Interviewer: The target is ferredoxin from Chromatiaceae: MPKANITFDDIGKTVSVPAGTRVIEVSEQIGAGIMYGCREGDCGTCMMHVLEGRNNLTEPSVLEEKVLRENMANGQDRLACQAQILGDCRIKPA

The starting antibody Fv, numbered sequentially along each chain, is: VH: EVQLLESGGGLVQPGGSLRLSCAASGFTVSYNDMSWVRQAPGKGLELVSDIESDGNTYATYYSDSVKDRFTISRDDSKNTLYLQMNSLRAEDTAVYYCTVRKWTTFDYWGQGTLVTVSS VL: DIQLTQSPSSLSASVGDRVTITCRASQSVIKNGINRLHWYQQKPGKAPKLLIYRASVLQSGVPSRFSGSGSGTDFTLTISSLQPEDFATYYCQHFLSYPVTFGGGTKVEIK

Predicted structure:
Amino acid sequence: MPKANITFDDIGKTVSVPAGTRVIEVSEQIGAGIMYGCREGDCGTCMMHVLEGRNNLTEPSVLEEKVLRENMANGQDRLACQAQILGDCRIKPA
Amino acid sequence: EVQLLESGGGLVQPGGSLRLSCAASGFTVSYNDMSWVRQAPGKGLELVSDIESDGNTYATYYSDSVKDRFTISRDDSKNTLYLQMNSLRAEDTAVYYCTVRKWTTFDYWGQGTLVTVSS
Amino acid sequence: DIQLTQSPSSLSASVGDRVTITCRASQSVIKNGINRLHWYQQKPGKAPKLLIYRASVLQSGVPSRFSGSGSGTDFTLTISSLQPEDFATYYCQHFLSYPVTFGGGTKVEIK
Repeated sequence: MPKANITFDDIGKTVSVPAGTRVIEVSEQIGAGIMYGCREGDCGTCMMHVLEGRNNLTEPSVLEEKVLRENMANGQDRLACQAQILGDCRIKPA
Repeated sequence: EVQLLESGGGLVQPGGSLRLSCAASGFTVSYNDMSWVRQAPGKGLELVSDIESDGNTYATYYSDSVKDRFTISRDDSKNTLYLQMNSLRAEDTAVYYCTVRKWTTFDYWGQGTLVTVSS
Repeated sequence: DIQLTQSPSSLSASVGDRVTITCRASQSVIKNGINRLHWYQQKPGKAPKLLIYRASVLQSGVPSRFSGSGSGTDFTLTISSLQPEDFATYYCQHFLSYPVTFGGGTKVEIK
């Protein structure tokens, strides 16, 4: 499996994970500070800023885009419970 | 509230230059993709240039009609987007809109600044 | 390049009429199961305003008389009961890839 490096900028930690891993899963495994409520992409609680490597995450679904818009997200923001890691990226909690 | 205020338009002769500015408030330019869209009098809409947000890079796009003559840039410390327009032609006459792009849509638009290129 | 053809280029209608505007793309605008086709309203002297995104989702604050439908290459904007404030020009727009293009517009005028 290809591996990718994700950096959690707020805590300064970089981990290597298999491509396809969801950001929220990595956050839980390393005890990072991304909050979540529903894990289904319904609520916006897991919103994060993608500081680098936005194109190295899966594209947002229609549901994710709607939730992001409802939560006044910036163009680079994603839901950590929906975004899957395809390549190197750097993020922080919103 | 999101506000975009374009300035720098005016009358210029063919071959001249202008620099358009777009001052933004109510959001952070560096966190969003930004674009210039123009509309010639009585005509439709054309994407002129786009600058993507990605931390250390600002990938840019230019339409073929303006490539090598126009340059998009941003000054994050002033929360401002720019369009440098060189070698202007009569067909560049249009209202130029500053826009915020959310993924594939143009969500917020300024009121535009008119650029007129004529002798 | 993907070209968007709108029909009609203009129409005249009365308040209360049902109005249908079409947008045909020269190739499919679907990526990852998502239609990358959007609709804008532009009133004279004003900037365009996002109306519908992803072919069918109403932007916040847009009246429910507006609806969008279609998929792939053929898309429709419908106004179920035209109101005085709906007299405007409507544009479709895709962003499957660069270049981003807009349709030629459909002007809706008072009959």

Designer: All structures and binding outcomes here are computed predictions, not measurements.

Interviewer: Round one is heavy-chain D54T + light-chain Y53A. The aspartate contacts target Glu52 and Gly53, the tyrosine target Glu65 and Arg69. Is this predicted to strengthen or weaken binding?

Designer: To weaken it greatly. No reliable pose emerges, and neither replacement can be blamed alone.

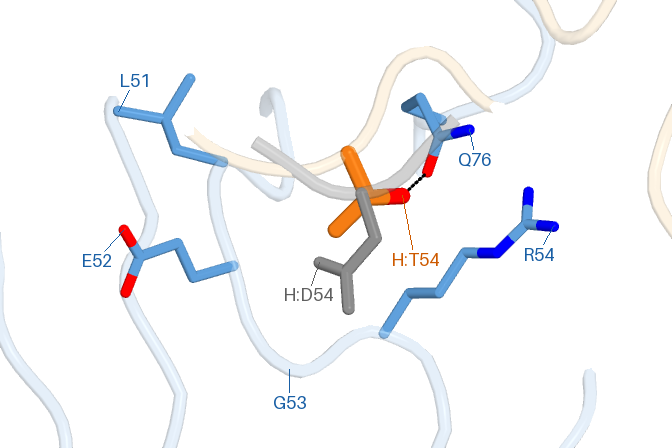
Heavy-chain D54T (old side chain gray, new orange) beside target Glu52 and Gly53 (blue). In every panel, a dashed line is a polar contact in that particular model; the text follows the consensus of the predictions, so the two can differ.

Interviewer: Suppose heavy-chain Y31E + D107N were present, replacing a ring against target Asn74 and Gln76 and a salt bridge to target Arg69. Would binding be poorer?

Designer: Yes, predicted to be far poorer, with no dependable pose. Lost packing or lost charge pairing could be responsible.

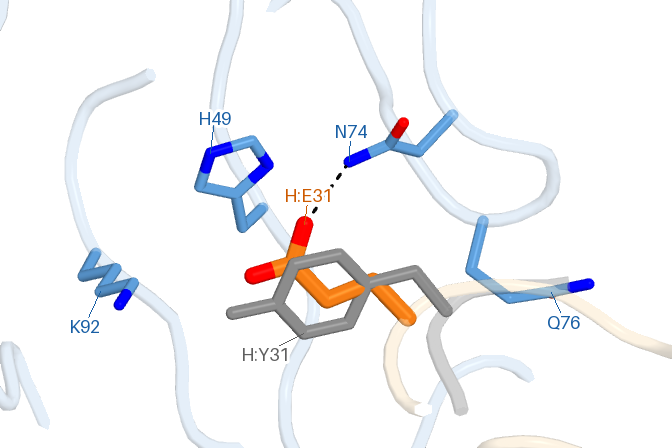
Heavy-chain Y31E with target Asn74 and Gln76.

Interviewer: Light-chain Ile34 rests on target Ser61 and Val62. How would I34F fare?

Designer: Likely on par with the start. Phenylalanine keeps only the target Ser61 contact, so extra bulk apparently adds little.

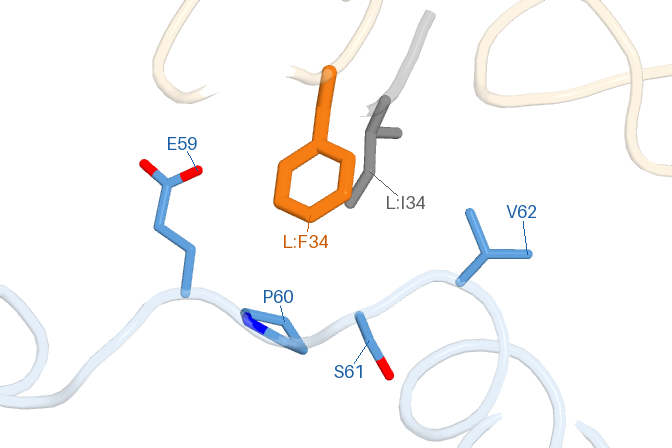
Light-chain I34F with target Ser61 and Val62.

Interviewer: Heavy-chain S53T + light-chain I34K changes that isoleucine and a serine whose backbone bonds to target Arg54. Does affinity improve?

Designer: No, predicted affinity is about unchanged. Threonine keeps the backbone bond, while lysine touches target Val62 without forming a salt bridge.

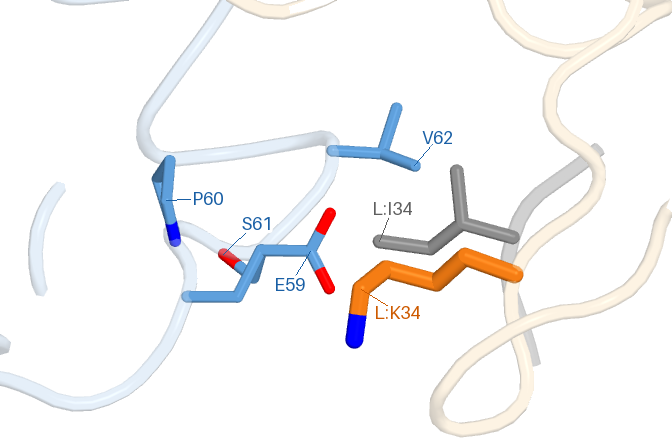
Light-chain I34K with target Glu59 and Val62.

Interviewer: Next is heavy-chain G55M with light-chain R36N + Y53D + Q59Y. In order, the originals bond to target Leu51's backbone, pair with its Glu59, lie against its Glu65 and Arg69, and graze its Arg69. Stronger or weaker?

Designer: Predicted to be much weaker, without a trustworthy pose. Removing a positive charge and adding a negative one near target glutamates may contribute.

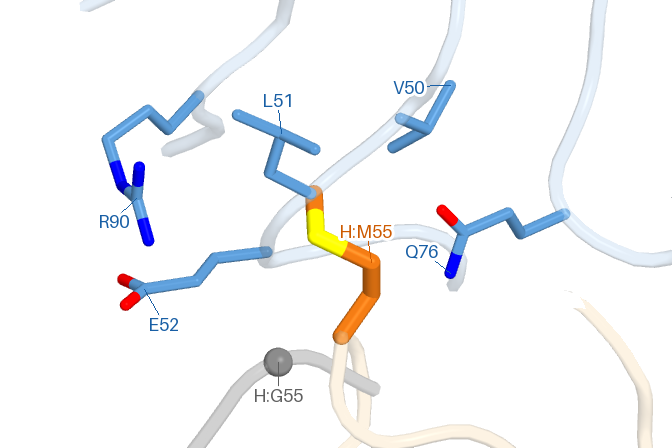
Heavy-chain G55M, laid onto the earlier design's pose, near target Leu51 and Glu52.

Interviewer: Suppose we had heavy-chain D54L + G55L with light-chain Y53F + R54L. The heavy-chain pair contacts target Leu51 through Gly53, while the tyrosine and arginine both meet target Glu65, the latter by salt bridge. A poorer binder?

Designer: Yes, predicted to be poorer. Polar contacts may be lost, but the pose is too uncertain to tell.

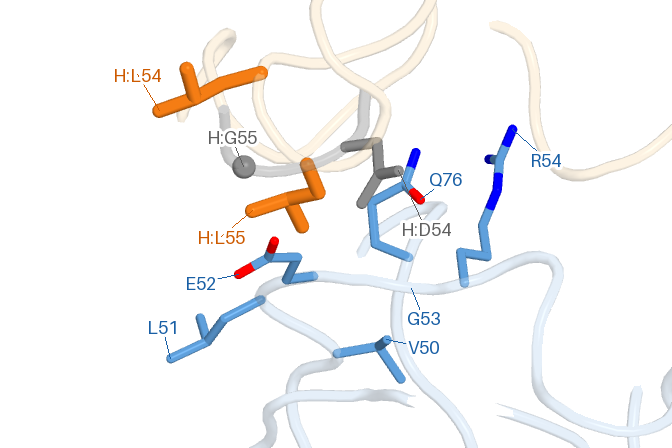
Heavy-chain D54L + G55L with target Leu51, Glu52 and Gly53.

Interviewer: Were the binder to carry light-chain R54Y alone, giving up that bridge to target Glu65, how would it fare?

Designer: Likely better than the start, so it becomes the current lead. Tyrosine hydrogen-bonds to target Glu65 and packs against it and target Val62. Covering the helix while keeping a polar bond plausibly outweighs the salt bridge.

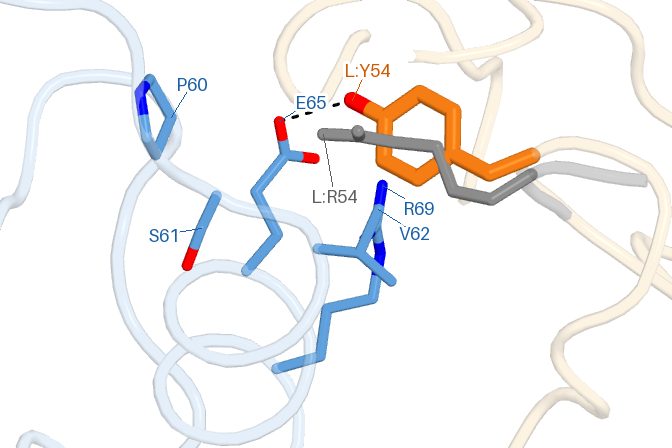
Light-chain R54Y with target Val62 and Glu65.

Interviewer: Heavy-chain Tyr31 now touches target Asn74, Gln76 and Lys92. Is Y31G a gain-of-affinity replacement?

Designer: No, computed affinity stays about level. Glycine bonds backbone to backbone with target Gly75 and Gln76, suggesting that the main chain matters more than the ring.

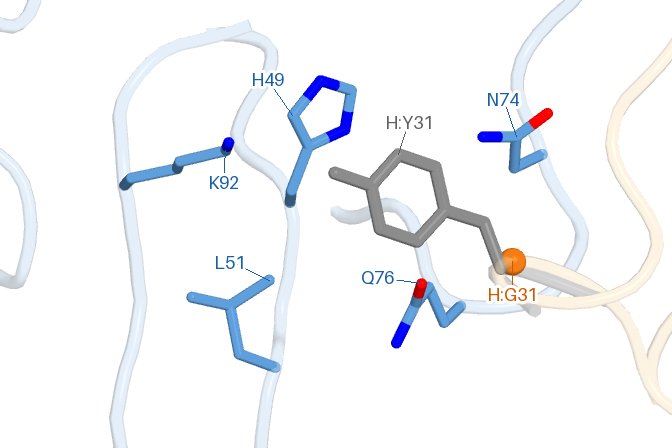
Heavy-chain Y31G with target Asn74, Gln76 and Lys92.

Interviewer: Heavy-chain Asp54 touches target Glu52 and bonds to the backbone of target Gly53 and Arg54. Does D54T alone strengthen or weaken binding?

Designer: Neither; predicted binding stays similar. Threonine bonds to target Gln76, and heavy-chain Gly55 finds new backbone partners, which may compensate. This hints that light-chain Y53A drove round one's loss, though the background differs.

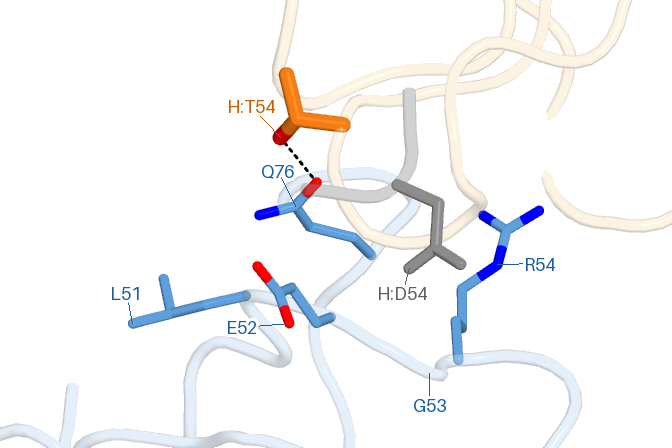
Heavy-chain D54T with target Gly53, Arg54 and Gln76.

Interviewer: Suppose light-chain N32W replaced the asparagine that hydrogen-bonds to target Glu59. Would binding suffer?

Designer: Yes, severely, in the prediction. Tryptophan hardly reaches that glutamate. The lost bond, perhaps with awkward bulk, is the likely cause.

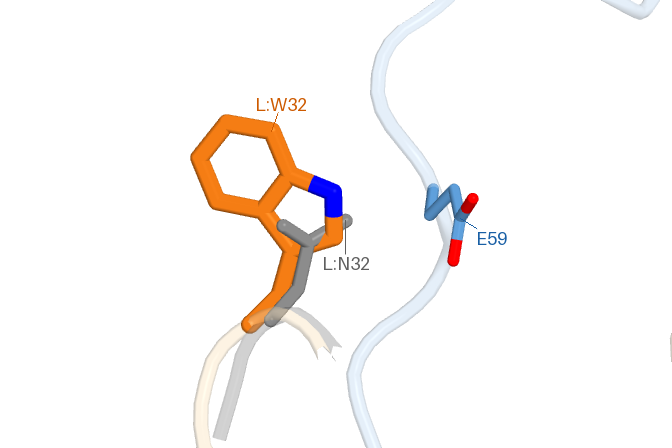
Light-chain N32W with target Glu59.

Interviewer: Consider heavy-chain K102F + light-chain I34K. The old lysine bonds to target Arg69 and Ala73, and the isoleucine touches target Val62. How would the pair fare?

Designer: Likely better, and both enter the current lead. Phenylalanine lies against target Glu65, Leu68, Arg69 and Ala73 through Gly75. The new lysine forms salt bridges with target Glu59 and Glu65, absent in round four, and bonds to target Pro60's backbone. Packing, charge pairing or both could explain the gain.

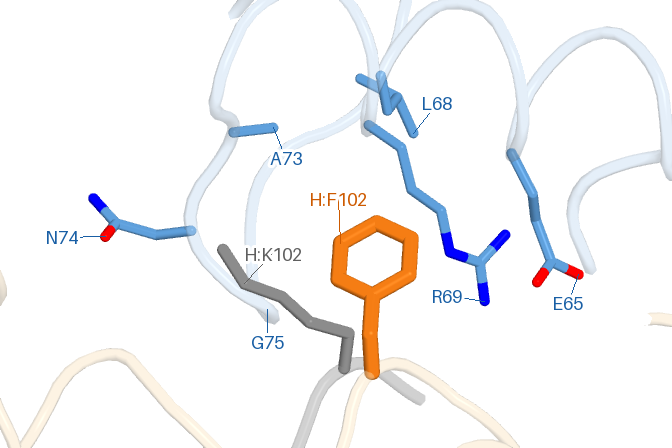
Heavy-chain K102F with target Leu68, Arg69 and Asn74.

Interviewer: Take heavy-chain Y31N + F102S with light-chain N32S + Y53F. The originals respectively contact the target's Asn74 loop, that broad patch, its Glu59, and its Lys66 and Arg69. Any affinity gain?

Designer: No, predicted affinity falls. Light-chain Phe53 keeps its contacts, but heavy-chain Ser102 loses the packing, and heavy-chain Asn31 and light-chain Ser32 lose hydrogen bonds. Any of these losses could matter.

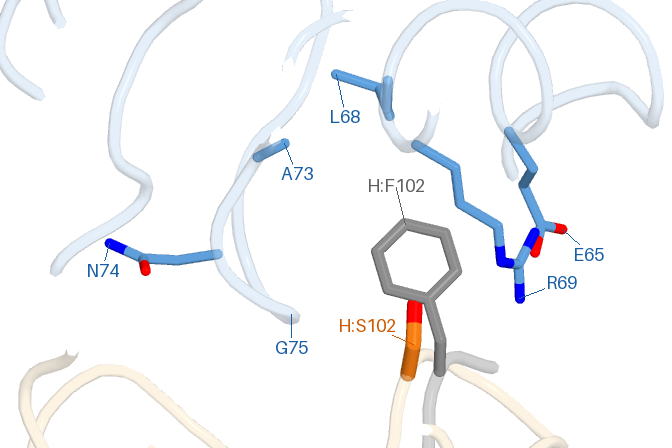
Heavy-chain F102S with target Leu68, Arg69 and Asn74.

Interviewer: Does heavy-chain F102L alone, on that same patch, strengthen or weaken binding?

Designer: Neither, by prediction, so phenylalanine stays. Leucine retains the target Asn74 contact and the backbone bond to target Arg69, while heavy-chain Tyr31 gains contacts. A smaller hydrophobic side chain seems sufficient.

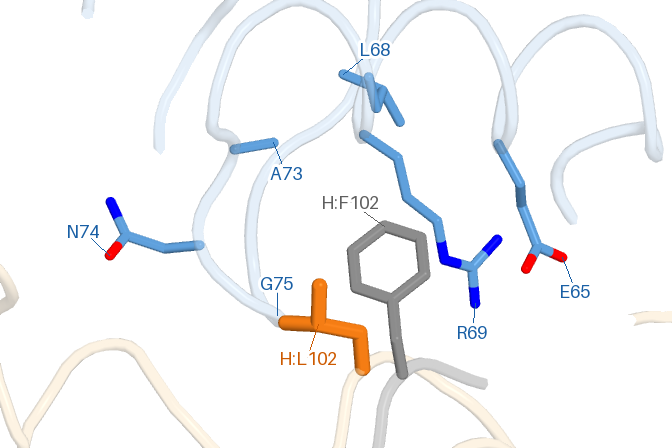
Heavy-chain F102L with target Arg69 and Asn74.

Interviewer: Heavy-chain Thr105 hydrogen-bonds to target Arg69. Suppose T105Q were present. A poorer binder?

Designer: Yes, a poorer one is predicted. Glutamine touches the arginine without bonding, perhaps because it is too long to position its polar group.

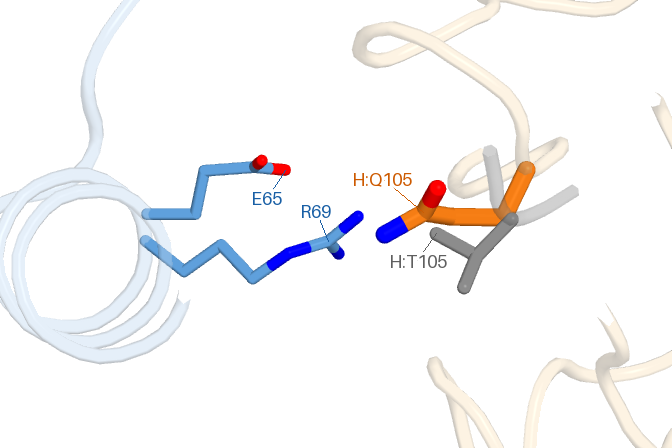
Heavy-chain T105Q with target Glu65 and Arg69.

Interviewer: How would heavy-chain V29I + Y31L + F102G + T105F fare? The valine has no stable contact, and the others meet the target's Asn74 loop, Leu68 patch and Arg69.

Designer: Likely worse than the current lead. Leucine preserves the backbone bonds, but glycine loses hold of the target, and the new phenylalanine cannot hydrogen-bond to target Arg69. Those two are plausible causes, and isoleucine remains out of contact.

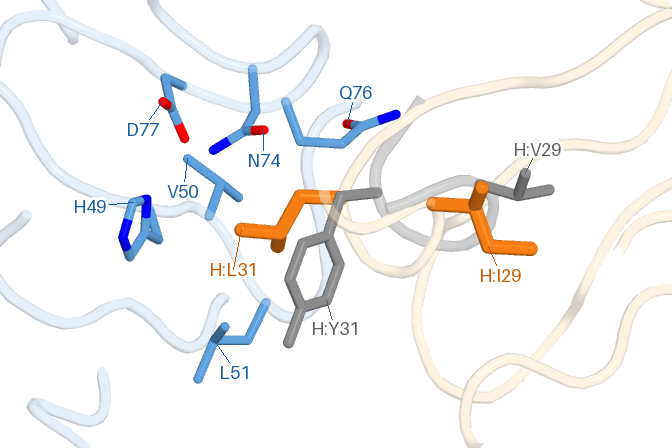
Heavy-chain V29I + Y31L with target His49, Asn74 and Gln76.

Interviewer: Now heavy-chain V29I + S53T + T104D with light-chain V100P. The serine brushes target Arg54 and Gln76, and the others make no lasting contact. Does affinity rise?

Designer: Yes, predicted affinity improves, and all four join the current lead. Heavy-chain Thr53's backbone bonds to target Arg54, as it did without benefit in round four. The others still lack steady contacts, so the interface doesn't explain this gain.

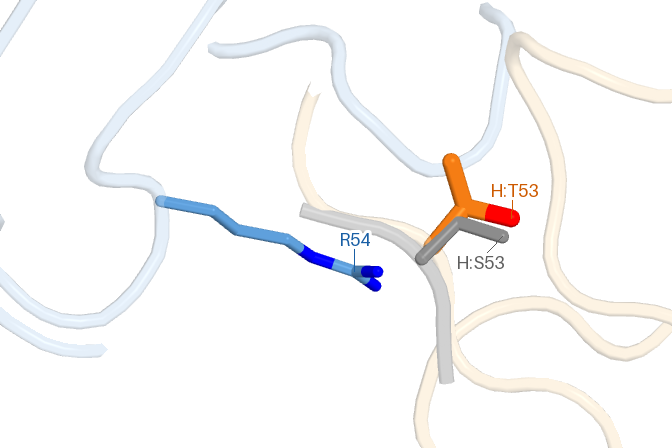
Heavy-chain S53T with target Arg54.

Interviewer: Consider heavy-chain Y31F + N56L + W103F with light-chain K34L. The tyrosine meets the target's Asn74 loop, the asparagine nothing consistently, the tryptophan target Pro60 and Glu65, and the lysine bridges target Glu59 and Glu65. Stronger or weaker?

Designer: Predicted to be weaker. Both phenylalanines still pack, but light-chain Leu34 keeps only target Val62. Losing its salt bridges is a likely contributor, though that change isn't isolated.

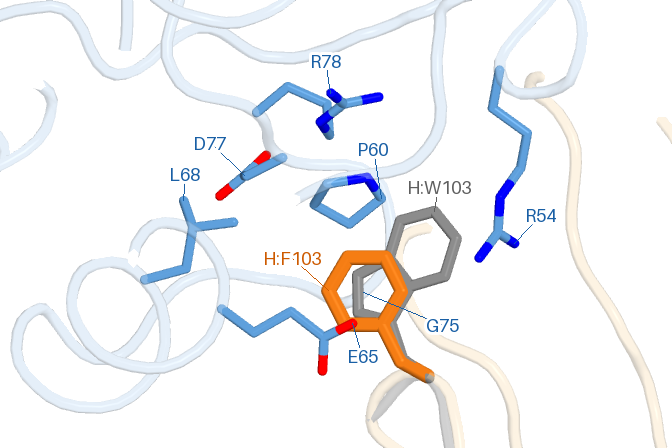
Heavy-chain W103F with target Pro60, Glu65 and Leu68.

Interviewer: Which design is best overall?

Designer: Round sixteen's, predicted to bind far better than the start, with a confidently modelled interface. It carries heavy-chain V29I + S53T + K102F + T104D and light-chain I34K + R54Y + V100P: VH: EVQLLESGGGLVQPGGSLRLSCAASGFTISYNDMSWVRQAPGKGLELVSDIETDGNTYATYYSDSVKDRFTISRDDSKNTLYLQMNSLRAEDTAVYYCTVRFWDTFDYWGQGTLVTVSS VL: DIQLTQSPSSLSASVGDRVTITCRASQSVIKNGKNRLHWYQQKPGKAPKLLIYYASVLQSGVPSRFSGSGSGTDFTLTISSLQPEDFATYYCQHFLSYPPTFGGGTKVEIK

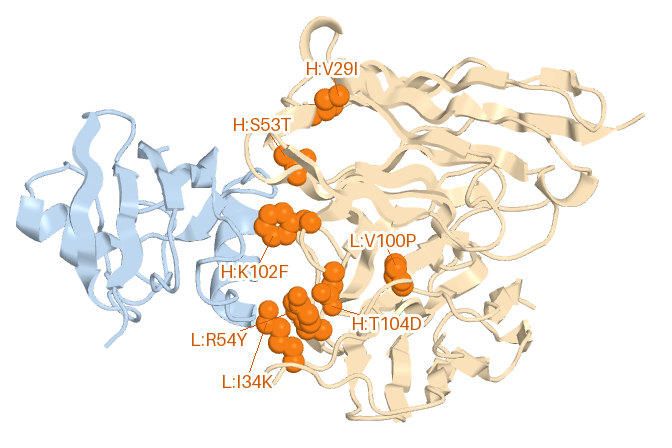
The final complex, with target pale blue, binder pale orange and changed side chains as orange spheres.

Interviewer: What does this target want from a binder?

Designer: Around target Glu59 and Glu65, the predictions favor positive and hydrogen-bonding partners: light-chain Asn32, Lys34 and Arg36. Along the target helix, they favor aromatic packing from light-chain Tyr53 and Tyr54 and heavy-chain Trp103, with phenylalanine or leucine at heavy-chain 102. Target Arg69 is served by heavy-chain Thr105 and Asp107, and target Arg54 by heavy-chain Asp33.

Heavy-chain 31 and 54 tolerate some change where hydrogen bonding survives. The predictions argue against tryptophan at light-chain 32 and longer side chains at heavy-chain 105. Less certainly, since those replacements came in groups, they also disfavor tiny residues at heavy-chain 102, losing the ring at light-chain 53, and removing the charge from light-chain Lys34.